Designing a minibinder for a putative NAD(P)H nitroreductase

The target is a putative NAD(P)H nitroreductase from Gammaproteobacteria.

Target sequence: MDALTAIHTRRSLPRLALPVPSAAQLAGLFEAAACAPDHRLLRPWRYLVISGDGLAQLGAVFVDAIAQQDPVRAAAEGERFRQMPQRAPMIIVAILSIEDHPGVPEWEQWLSLGASVQNLLLALHAQGFAGMWRTGDMATNTHVCSALGLAAHERIGGLIYVGSAVADKAAPAAPKSVWSQWPAL

Starting binder sequence: SNRVIIQVRYDGGGTFEITLRSALGNTVTVTLPIARRDQSEEERARIRAEQVRALEEKERELERLDRESQ

Co-folded model of the target and the binder:
């Protein structure tokens, strides 16, 4: 698949099933992620892959996180959060490992992670799989971060749900142009 | 299968590191080369084949560790 075709045809698909990428296909995805533009080639990111029984374990972590923070919310929404990781057969956790580098500020490292994840999503699509990049409360929750083994200098940049598409999704309307010339005259 | 990729790390150089875990909880780690943008299609294909071979060897190592832990 050529690059423009991959970019134009990739969709974020919420309904995902087996099969998942093989070990060799995952290695190809993570190699693609490494090709992202990145100041000083720090590659200040790492990934966790969660599948099988790990998905239910992550659901339990989400419930514990909510119960610690807001017991009323846990009583009302606990089952939804328990089942949330099981929406797909695989979750890839994108982690920023922030480096204190004199030439590369943290905001550039975040942009590099974004580029890395986008490369991963395009490669995933080119392999015939689908994904959805999610964030939300659990991505910033300190209990979740600790349970996933994040260090103090690390942050979750996304919970990427991965699998095979259950149904196609219509192409969106053509985007409005968002460029202009400077100087305007 | 009995293997699950659980972690991927980058070192800022020409490689990345994958950790595999078995159902019994044993782990192995493999370091894989990253194809450079200035390499030919043939060289990138060779690197991909090397990645697959290295993963297969580590999967066999993980199977041996599982047998030894039973």
């Amino acid at each position: 698949m050529d690059a423009l075709t991959a970019i134009h045809t990739r969709r974020s698909l919420p309904r995902l099933a087996l099969p998942v990428p093989s070990a060799a296909q995952l290695a190809g995805l993570f190699e693609a992620a490494a090709c992202a533009p990145d100041h000083r080639l720090l590659r200040p990111w790492r990934y966790l892959v969660i599948s099988g029984d790990g998905l239910a374990q992550l659901g339990a972590v989400f419930v514990d996180a909510i119960a610690q923070q807001d017991p009323v919310r846990a009583a009302a929404e606990g089952e939804r959060f328990r089942q949330m990781p099981q929406r797909a057969p695989m979750i890839i956790v994108a982690i920023l490992s922030i480096e204190d580098h004199p030439g590369v500020p943290e905001w550039e490292q975040w942009l590099s992670l974004g580029a890395s994840v986008q490369n991963l999503l395009l490669a995933l699509h080119a392999q015939g799989f689908a994904g959805m990049w999610r964030t939300g409360d659990m991505a910033t929750n300190t209990h979740v971060c600790s349970a996933l083994g994040l260090a103090a200098h690390e942050r979750i940049g996304g919970l990427i749900y991965v699998g095979s598409a259950v149904a196609d999704k219509a192409a969106p309307a053509a985007p409005k142009s968002v460029w202009s010339q400077w100087p305007a005259l | 299968s009995n293997r699950v990729i659980i972690q991927v790390r980058y070192d800022g150089g020409g490689t990345f590191e994958i950790t595999l875990r078995s159902a019994l909880g044993n782990t192995v780690t493999v370091t894989l080369p990253i194809a450079r943008r200035d390499q030919s299609e043939e060289e990138r294909a060779r690197i991909r084949a090397e990645q697959v071979r290295a993963l297969e060897e580590k999967e066999r190592e993980l199977e041996r560790l599982d047998r030894e832990s039973q």

Every structure and binding outcome here is a computational estimate, and none has been measured.

1. In the binder's first strand, Ile5 rests against target Ala23, Leu26 and Val49, while Gln7 hydrogen-bonds to target Arg46 and touches Leu48. Binder Arg3, in a loop, has no lasting contact. Does predicted binding survive Arg3Leu + Ile5Lys + Gln7Arg intact? Result: No, it weakens, and the starting design stays. The variant cannot be placed reliably on the target. A charge on a hydrophobic patch and an arginine beside target Arg46 are both plausible causes.

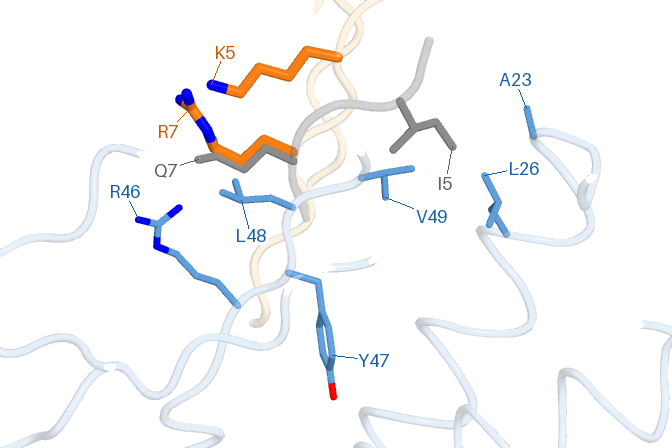
Ile5Lys + Gln7Arg laid onto the earlier pose near target Ala23, Leu26, Arg46 and Val49, with old side chains gray, new ones orange and target residues blue. In every panel, a dashed line is a polar contact in that particular model; the discussion ignores those that don't recur across predictions.

2. Does Ile5Phe + Gln7Asp, which replaces the same hydrophobic contact and the same partner of target Arg46, confer improved recognition of the target? Result: No, predicted recognition worsens, and neither substitution is kept. No dependable binding pose emerges. Aspartate could attract arginine, but it may be too short to reproduce glutamine's contacts. Its effect cannot be separated from that of the phenylalanine.

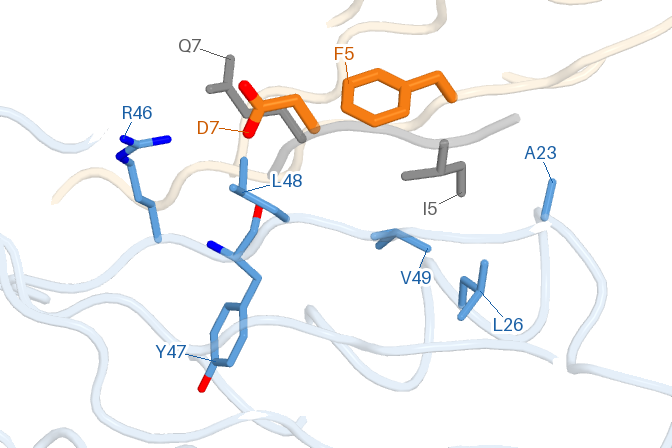
Ile5Phe + Gln7Asp laid onto the earlier pose near target Ala23, Leu26, Arg46 and Leu48.

3. Is binding lost with Gln7Leu alone, at the position touching target Arg46 and Leu48? Result: Yes, predicted binding declines, so Gln7 stays. The modelled complex is again uncertain. Leucine could pack against target Leu48, but its side chain cannot hydrogen-bond, which suggests that glutamine's polar amide is useful here.

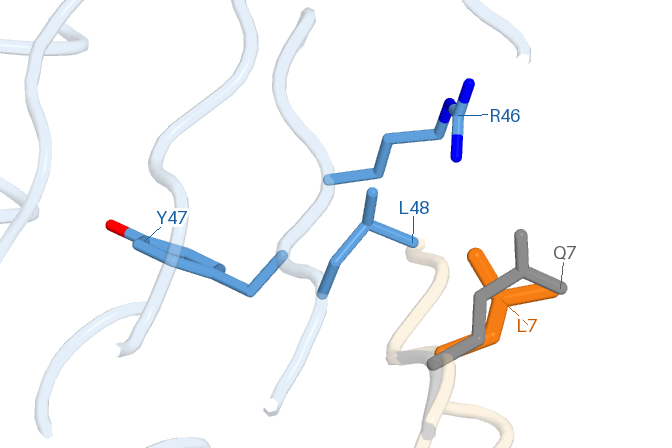
Gln7Leu beside target Arg46, Tyr47 and Leu48.

4. Phe16, in the binder's second strand, lies against target Ala27, Phe30 and Glu31. Is the Phe16Met variant expected to bind less or more avidly than the best design so far? Result: About equally avidly, and Phe16 stays. Methionine reaches the same residues, although binder Ile34 loses its contact with target Ala34. A flexible hydrophobic chain can apparently stand in for the ring.

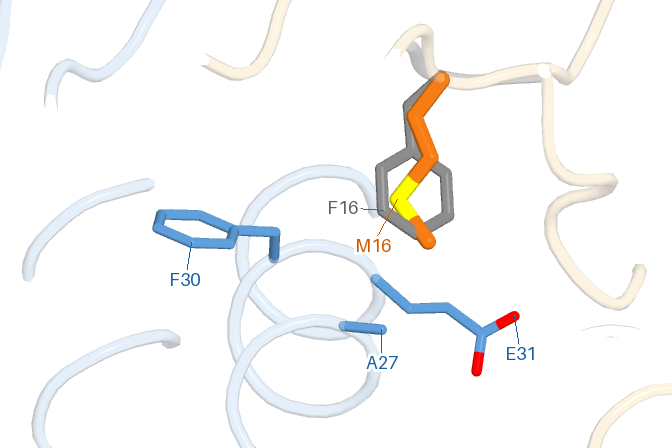
Phe16Met beside target Ala27, Phe30 and Glu31.

5. Binder Val8, in the first strand, pairs its backbone with target Tyr47 and, like binder Phe16, touches target Phe30. Would Val8Ile + Phe16Gln leave the binder binding any differently? Result: Yes, it is predicted to bind more weakly, and the pair is dropped. There is no reliable pose to inspect. Polar glutamine may suit the hydrophobic surface around target Phe30 poorly, though this round does not isolate it.

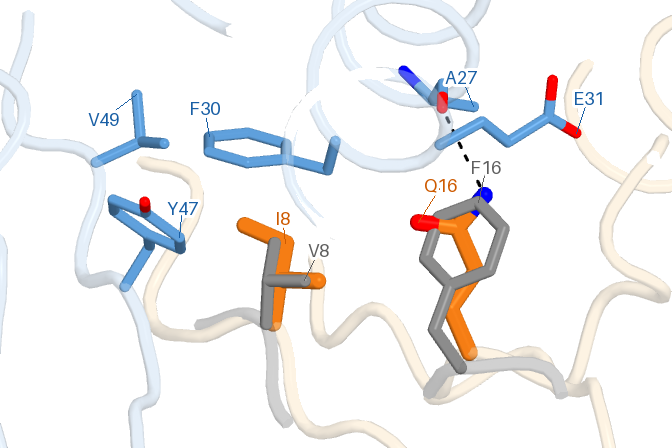
Val8Ile + Phe16Gln near target Ala27, Phe30, Glu31 and Tyr47.

6. Binder Arg3 has no stable partner on the target. How does the Arg3Ile variant fare compared with the best design so far? Result: It fares better in the prediction and is carried forward. Ile3 finds no stable partner either, and binder Ile5 loses its packing against target Val49, so the contacts do not explain the gain.

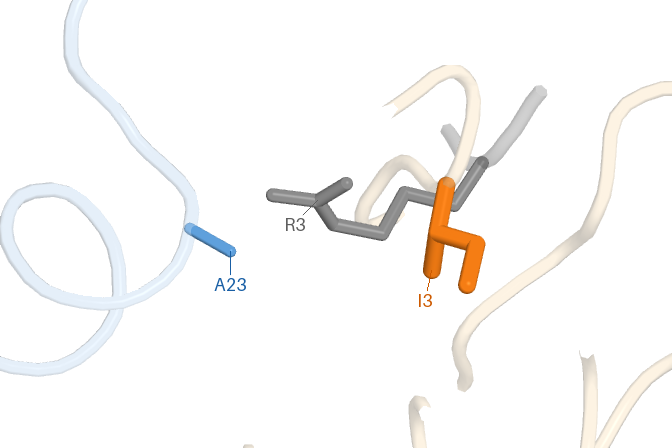
Arg3Ile shown with target Ala23.

7. Binder Gln7 hydrogen-bonds to target Arg46, while Arg9, on the same binder strand, lies against that arginine despite their like charges. Does predicted binding survive Gln7Val + Arg9His intact? Result: No, it weakens, and both are discarded. Val7 still touches target Leu48 but lacks the hydrogen bond, and His9 only grazes Arg46. Binder Ile5 also leaves target Ala23 and Leu26. Losing the amide is a plausible cause, in line with round 3, but histidine may contribute.

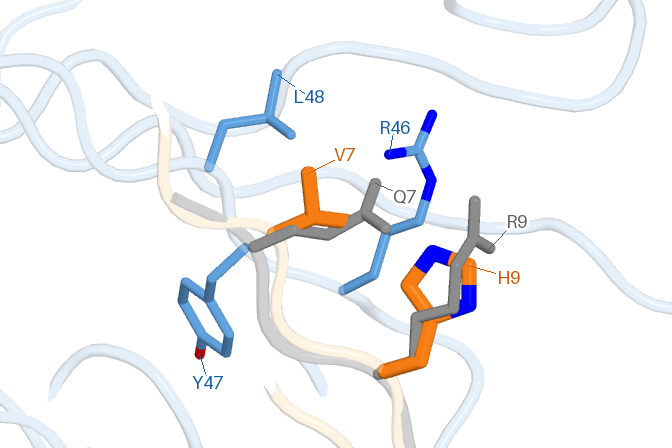
Gln7Val + Arg9His beside target Arg46, Tyr47 and Leu48.

8. Ala35, in a binder loop, hydrogen-bonds through its backbone to target Glu31. Does Ala35His confer improved recognition? Result: No, predicted recognition is essentially unaffected, and Ala35 stays. Histidine keeps the backbone bond and adds packing and a side-chain hydrogen bond to Glu31. The new bond may merely repay the cost of taking polar groups out of water.

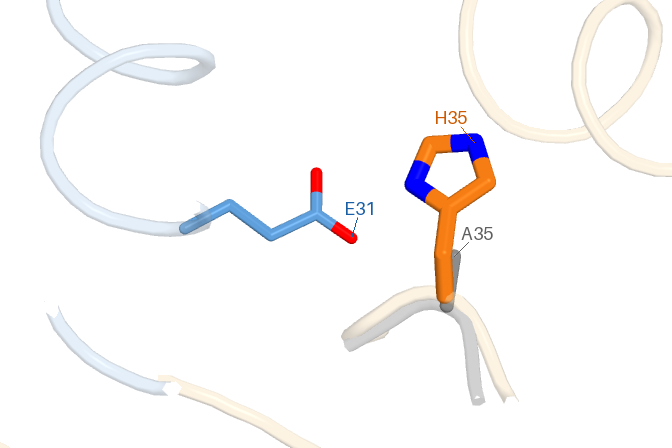
Ala35His beside target Glu31.

9. In the same loop, binder Ile34 sits against target Ala34. Is binding lost with Ile34Glu? Result: Yes, predicted binding declines sharply, and the substitution is rejected. No trustworthy pose is found. Glutamate probably gives up a hydrophobic contact while bringing negative charge close to target Glu31.

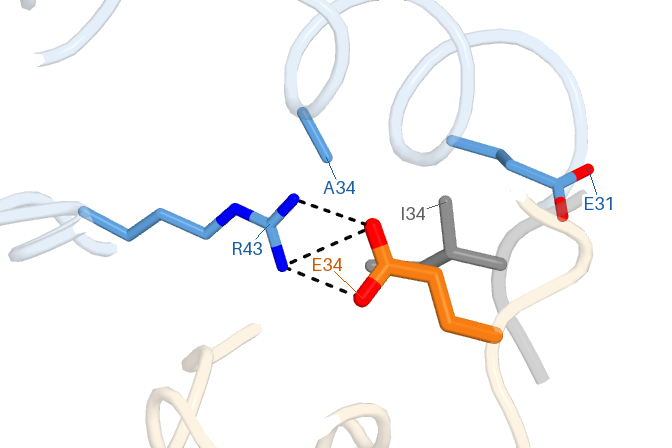
Ile34Glu near target Glu31, Ala34 and Arg43.

10. Binder Ile34 touches target Ala34, and Gln51, in the binder's helix, hydrogen-bonds to target Glu31. Is Ile34Leu + Gln51Asn expected to make the design bind less or more avidly? Result: More avidly, and both are carried forward. Leu34 reaches target Glu31 and Arg43 as well as Ala34, and Asn51 keeps the hydrogen bond. Binder Val52 gains contact with target Ala24, and binder Leu55 with target Ala23, although binder Gly13 and Ala35 lose backbone hydrogen bonds and Phe16 leaves target Ala27. Together, the reshaped side chains may let the loop and helix settle more snugly.

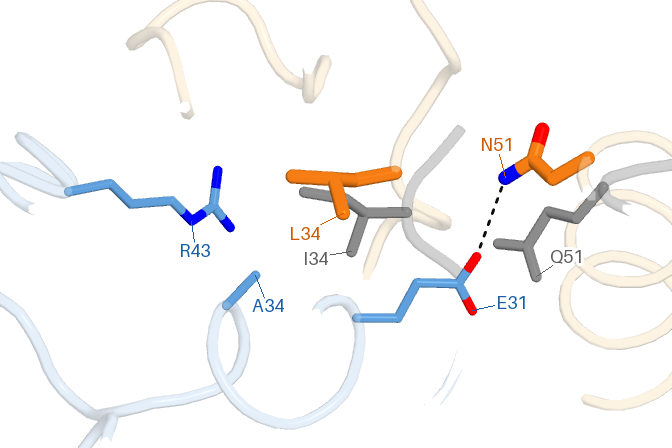
Ile34Leu + Gln51Asn near target Glu31, Ala34 and Arg43.

11. Ile18, in the binder's second strand, now only brushes target Ala27. Would Ile18Met leave the binder binding any differently from the best design so far? Result: Yes, it is predicted to bind more strongly, and Met18 is kept. The longer, unbranched chain packs against Ala27, probably filling a gap. Binder Ile3 and Val4 gain backbone hydrogen bonds to target Ser51, and Val4 meets target Asp53, so extended strand pairing may also help. Binder Ile5 loses contact with target Ala23 and Leu26, and Gln7 loses its bond to target Arg46, so that bond alone may not explain glutamine's value.

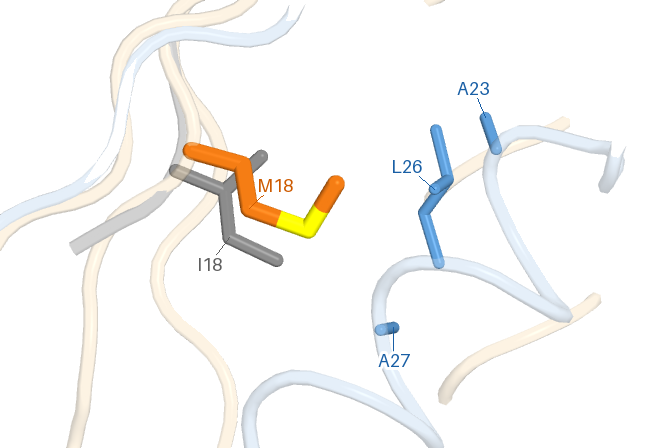
Ile18Met beside target Ala23, Leu26 and Ala27.

12. Binder Ile5 now hardly reaches target Val49, binder Ala35 has packing and a backbone bond with target Glu31, and binder Leu55 covers target Ala23 and Ala24. How does the Ile5Leu + Ala35Pro + Leu55Val variant fare? Result: It is computed to fare better, and all three are carried forward. Leu5 skims target Leu48, Val49 and Ile50, Pro35 touches Glu31 without the backbone bond, and Val55 retains both alanines. Binder Ile6 gains contact with target Ala23, while Phe16 packs against target Glu31 and Asn51 hydrogen-bonds to it. Proline may stiffen the loop and valine may allow a closer approach, but no single substitution can be credited.

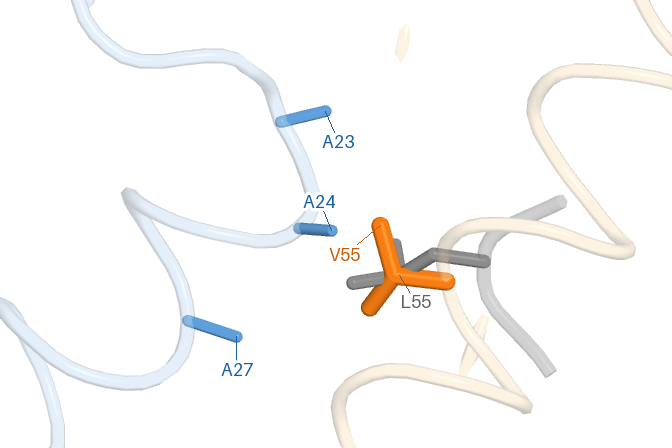
Leu55Val beside target Ala23, Ala24 and Ala27.

13. Binder Val8 nestles against target Phe30 and Tyr47 and pairs with the Tyr47 backbone. Does predicted binding survive Val8Ile intact? Result: Yes, it is about unchanged, and Val8 stays. Isoleucine makes the same contacts, and hydrogen bonds appear from binder Asn2 to target Asp53 and from binder Gln7 to target Arg46. Either β-branched residue seems to suit this strand, which points to Phe16Gln as the likelier problem in round 5.

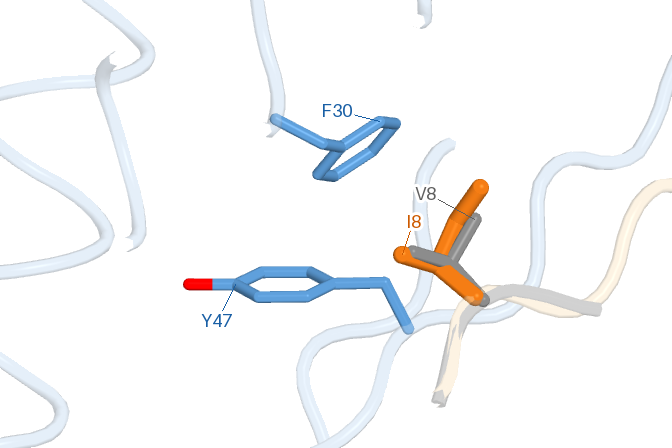
Val8Ile beside target Phe30 and Tyr47.

14. Binder Leu5 skims the target strand, binder Arg9 lies against target Arg46, and Lys58 in the binder's helix has no lasting contact. Does Leu5Phe + Arg9Glu + Lys58Ala confer improved recognition? Result: No, predicted recognition is about the same, and none is kept. Phe5 packs against target Leu48, Ile50, Gly54 and Gln57, Glu9 touches Arg46 without the like-charge pairing, and Ala58 has no steady partner. Losses may offset these gains, since binder Gln7 leaves target Leu48 and binder Glu56 leaves target Ala24.

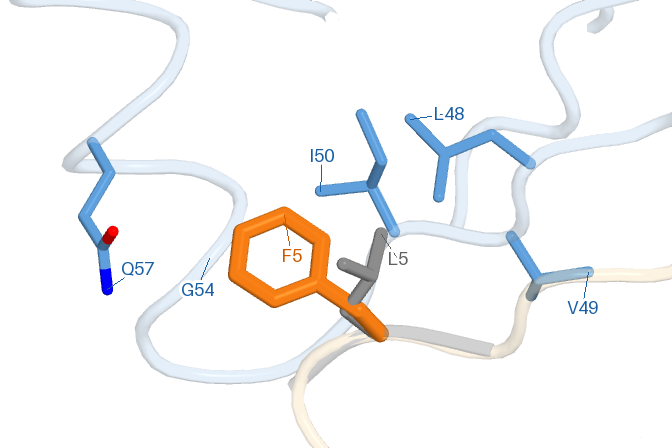
Leu5Phe near target Leu48, Ile50, Gly54 and Gln57.

15. Binder Ile3 hydrogen-bonds through its backbone to target Ser51, and binder Arg9 still touches target Arg46. Is binding lost with Ile3Ala + Arg9Asn? Result: No, predicted binding is preserved, and the best design so far stands. Ala3 keeps the bond, which needs no particular side chain. Asn9 scarcely reaches Arg46, and binder Val4 loses contact with target Asp53. Neither replaced side chain appears essential.

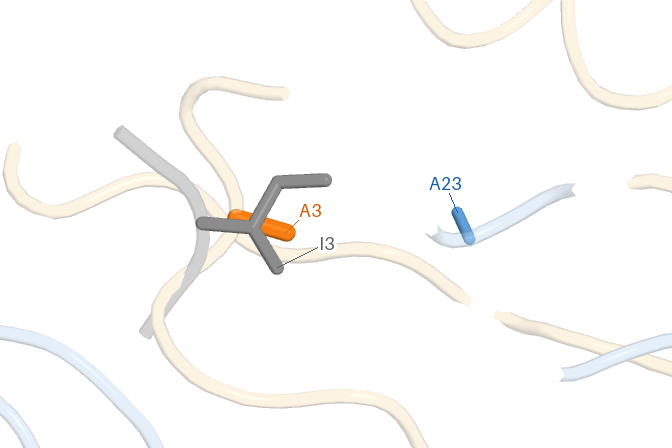
Ile3Ala shown with target Ala23.

16. The binder's own Ala23, in a loop, grazes target Asp53, while binder Val55 sits on target Ala23 and Ala24. Is the Ala23Lys + Val55Tyr variant expected to bind less or more avidly? Result: Far less avidly, and both are rejected. Lys23 forms a salt bridge with Asp53, but Tyr55 retains only target Ala23. Binder Ile6 loses that alanine, and binder Phe16 and Met18 lose target Ala27. Bulky tyrosine may prop the binder away from the target helix, although the lysine's role is not tested separately.

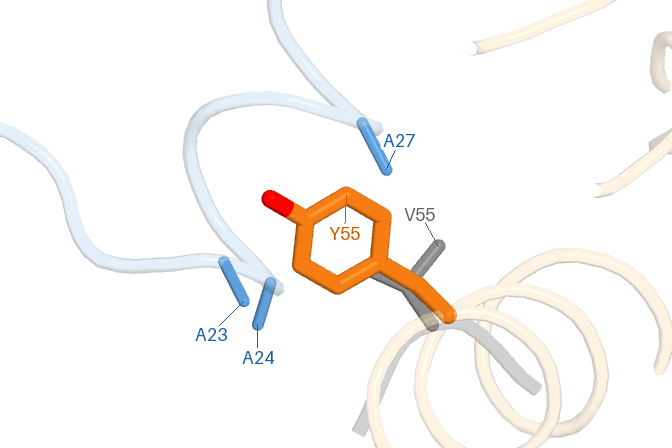
Val55Tyr beside target Ala23, Ala24 and Ala27.

17. Ile6, in the binder's first strand, touches target Ala23 and Val49 and pairs with the Val49 backbone. Would Ile6Trp leave the binder binding any differently? Result: Yes, it is modelled to bind more weakly, and Ile6 stays. Tryptophan keeps those contacts and adds target Leu26, Ser51 and Met90, while binder Glu56 loses target Ala24. The large ring may crowd the site enough to outweigh the extra surface it covers.

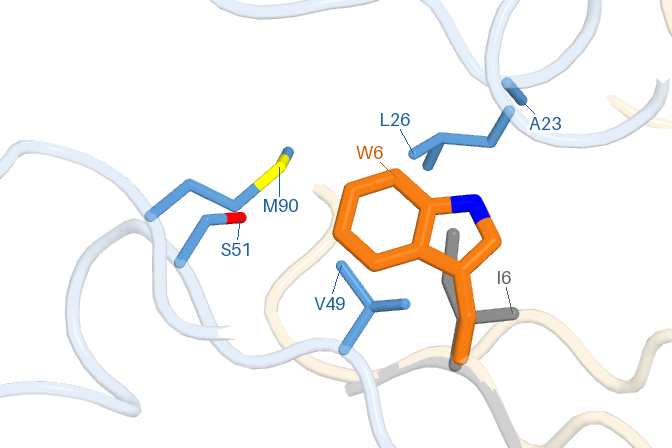
Ile6Trp among target Ala23, Leu26, Val49, Ser51 and Met90.

The best design overall is that of round 12, which is predicted to bind far better than the starting design. It carries Arg3Ile + Ile5Leu + Ile18Met + Ile34Leu + Ala35Pro + Gln51Asn + Leu55Val.

Final binder sequence: SNIVLIQVRYDGGGTFEMTLRSALGNTVTVTLPLPRRDQSEEERARIRAENVRAVEEKERELERLDRESQ

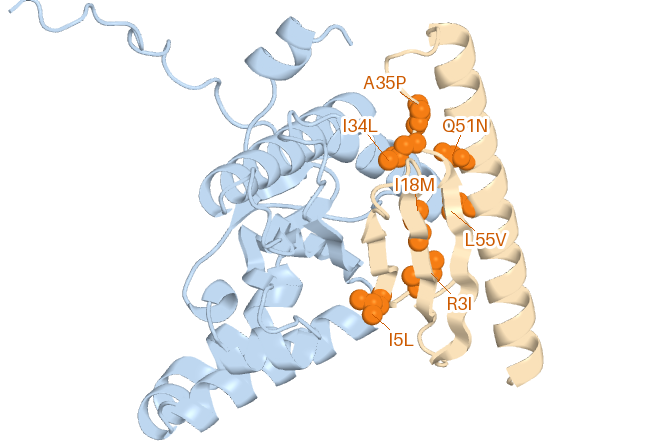
The whole final complex, with the target pale blue, the binder pale orange and side chains that differ from the start as orange spheres.

The predictions favor a binder strand that pairs with the target's backbone, joining binder Val4, Ile6 and Val8 to target Ser51, Val49 and Tyr47. On that strand they favor isoleucine over tryptophan at position 6, glutamine at 7, and valine or isoleucine at 8, while positions 5 and 9 seem more tolerant. Binder Tyr10, never varied, hydrogen-bonds to the backbone of target Phe30 and packs among Phe30, Ala34, Arg43, Trp45 and Tyr47.

Against the target's alanine-rich helix, the predictions favor hydrophobic side chains sized to fit: phenylalanine or methionine at binder position 16, methionine at 18, leucine at 34 and valine at 55, with Pro35 and Asn51 meeting target Glu31. The last four are supported only in combinations. The predictions argue against arginine at binder position 3, glutamate at 34 and, less directly, glutamine at 16 or tyrosine at 55. They give little reward for an added hydrogen bond or salt bridge, especially when it comes at the expense of packing on that helix.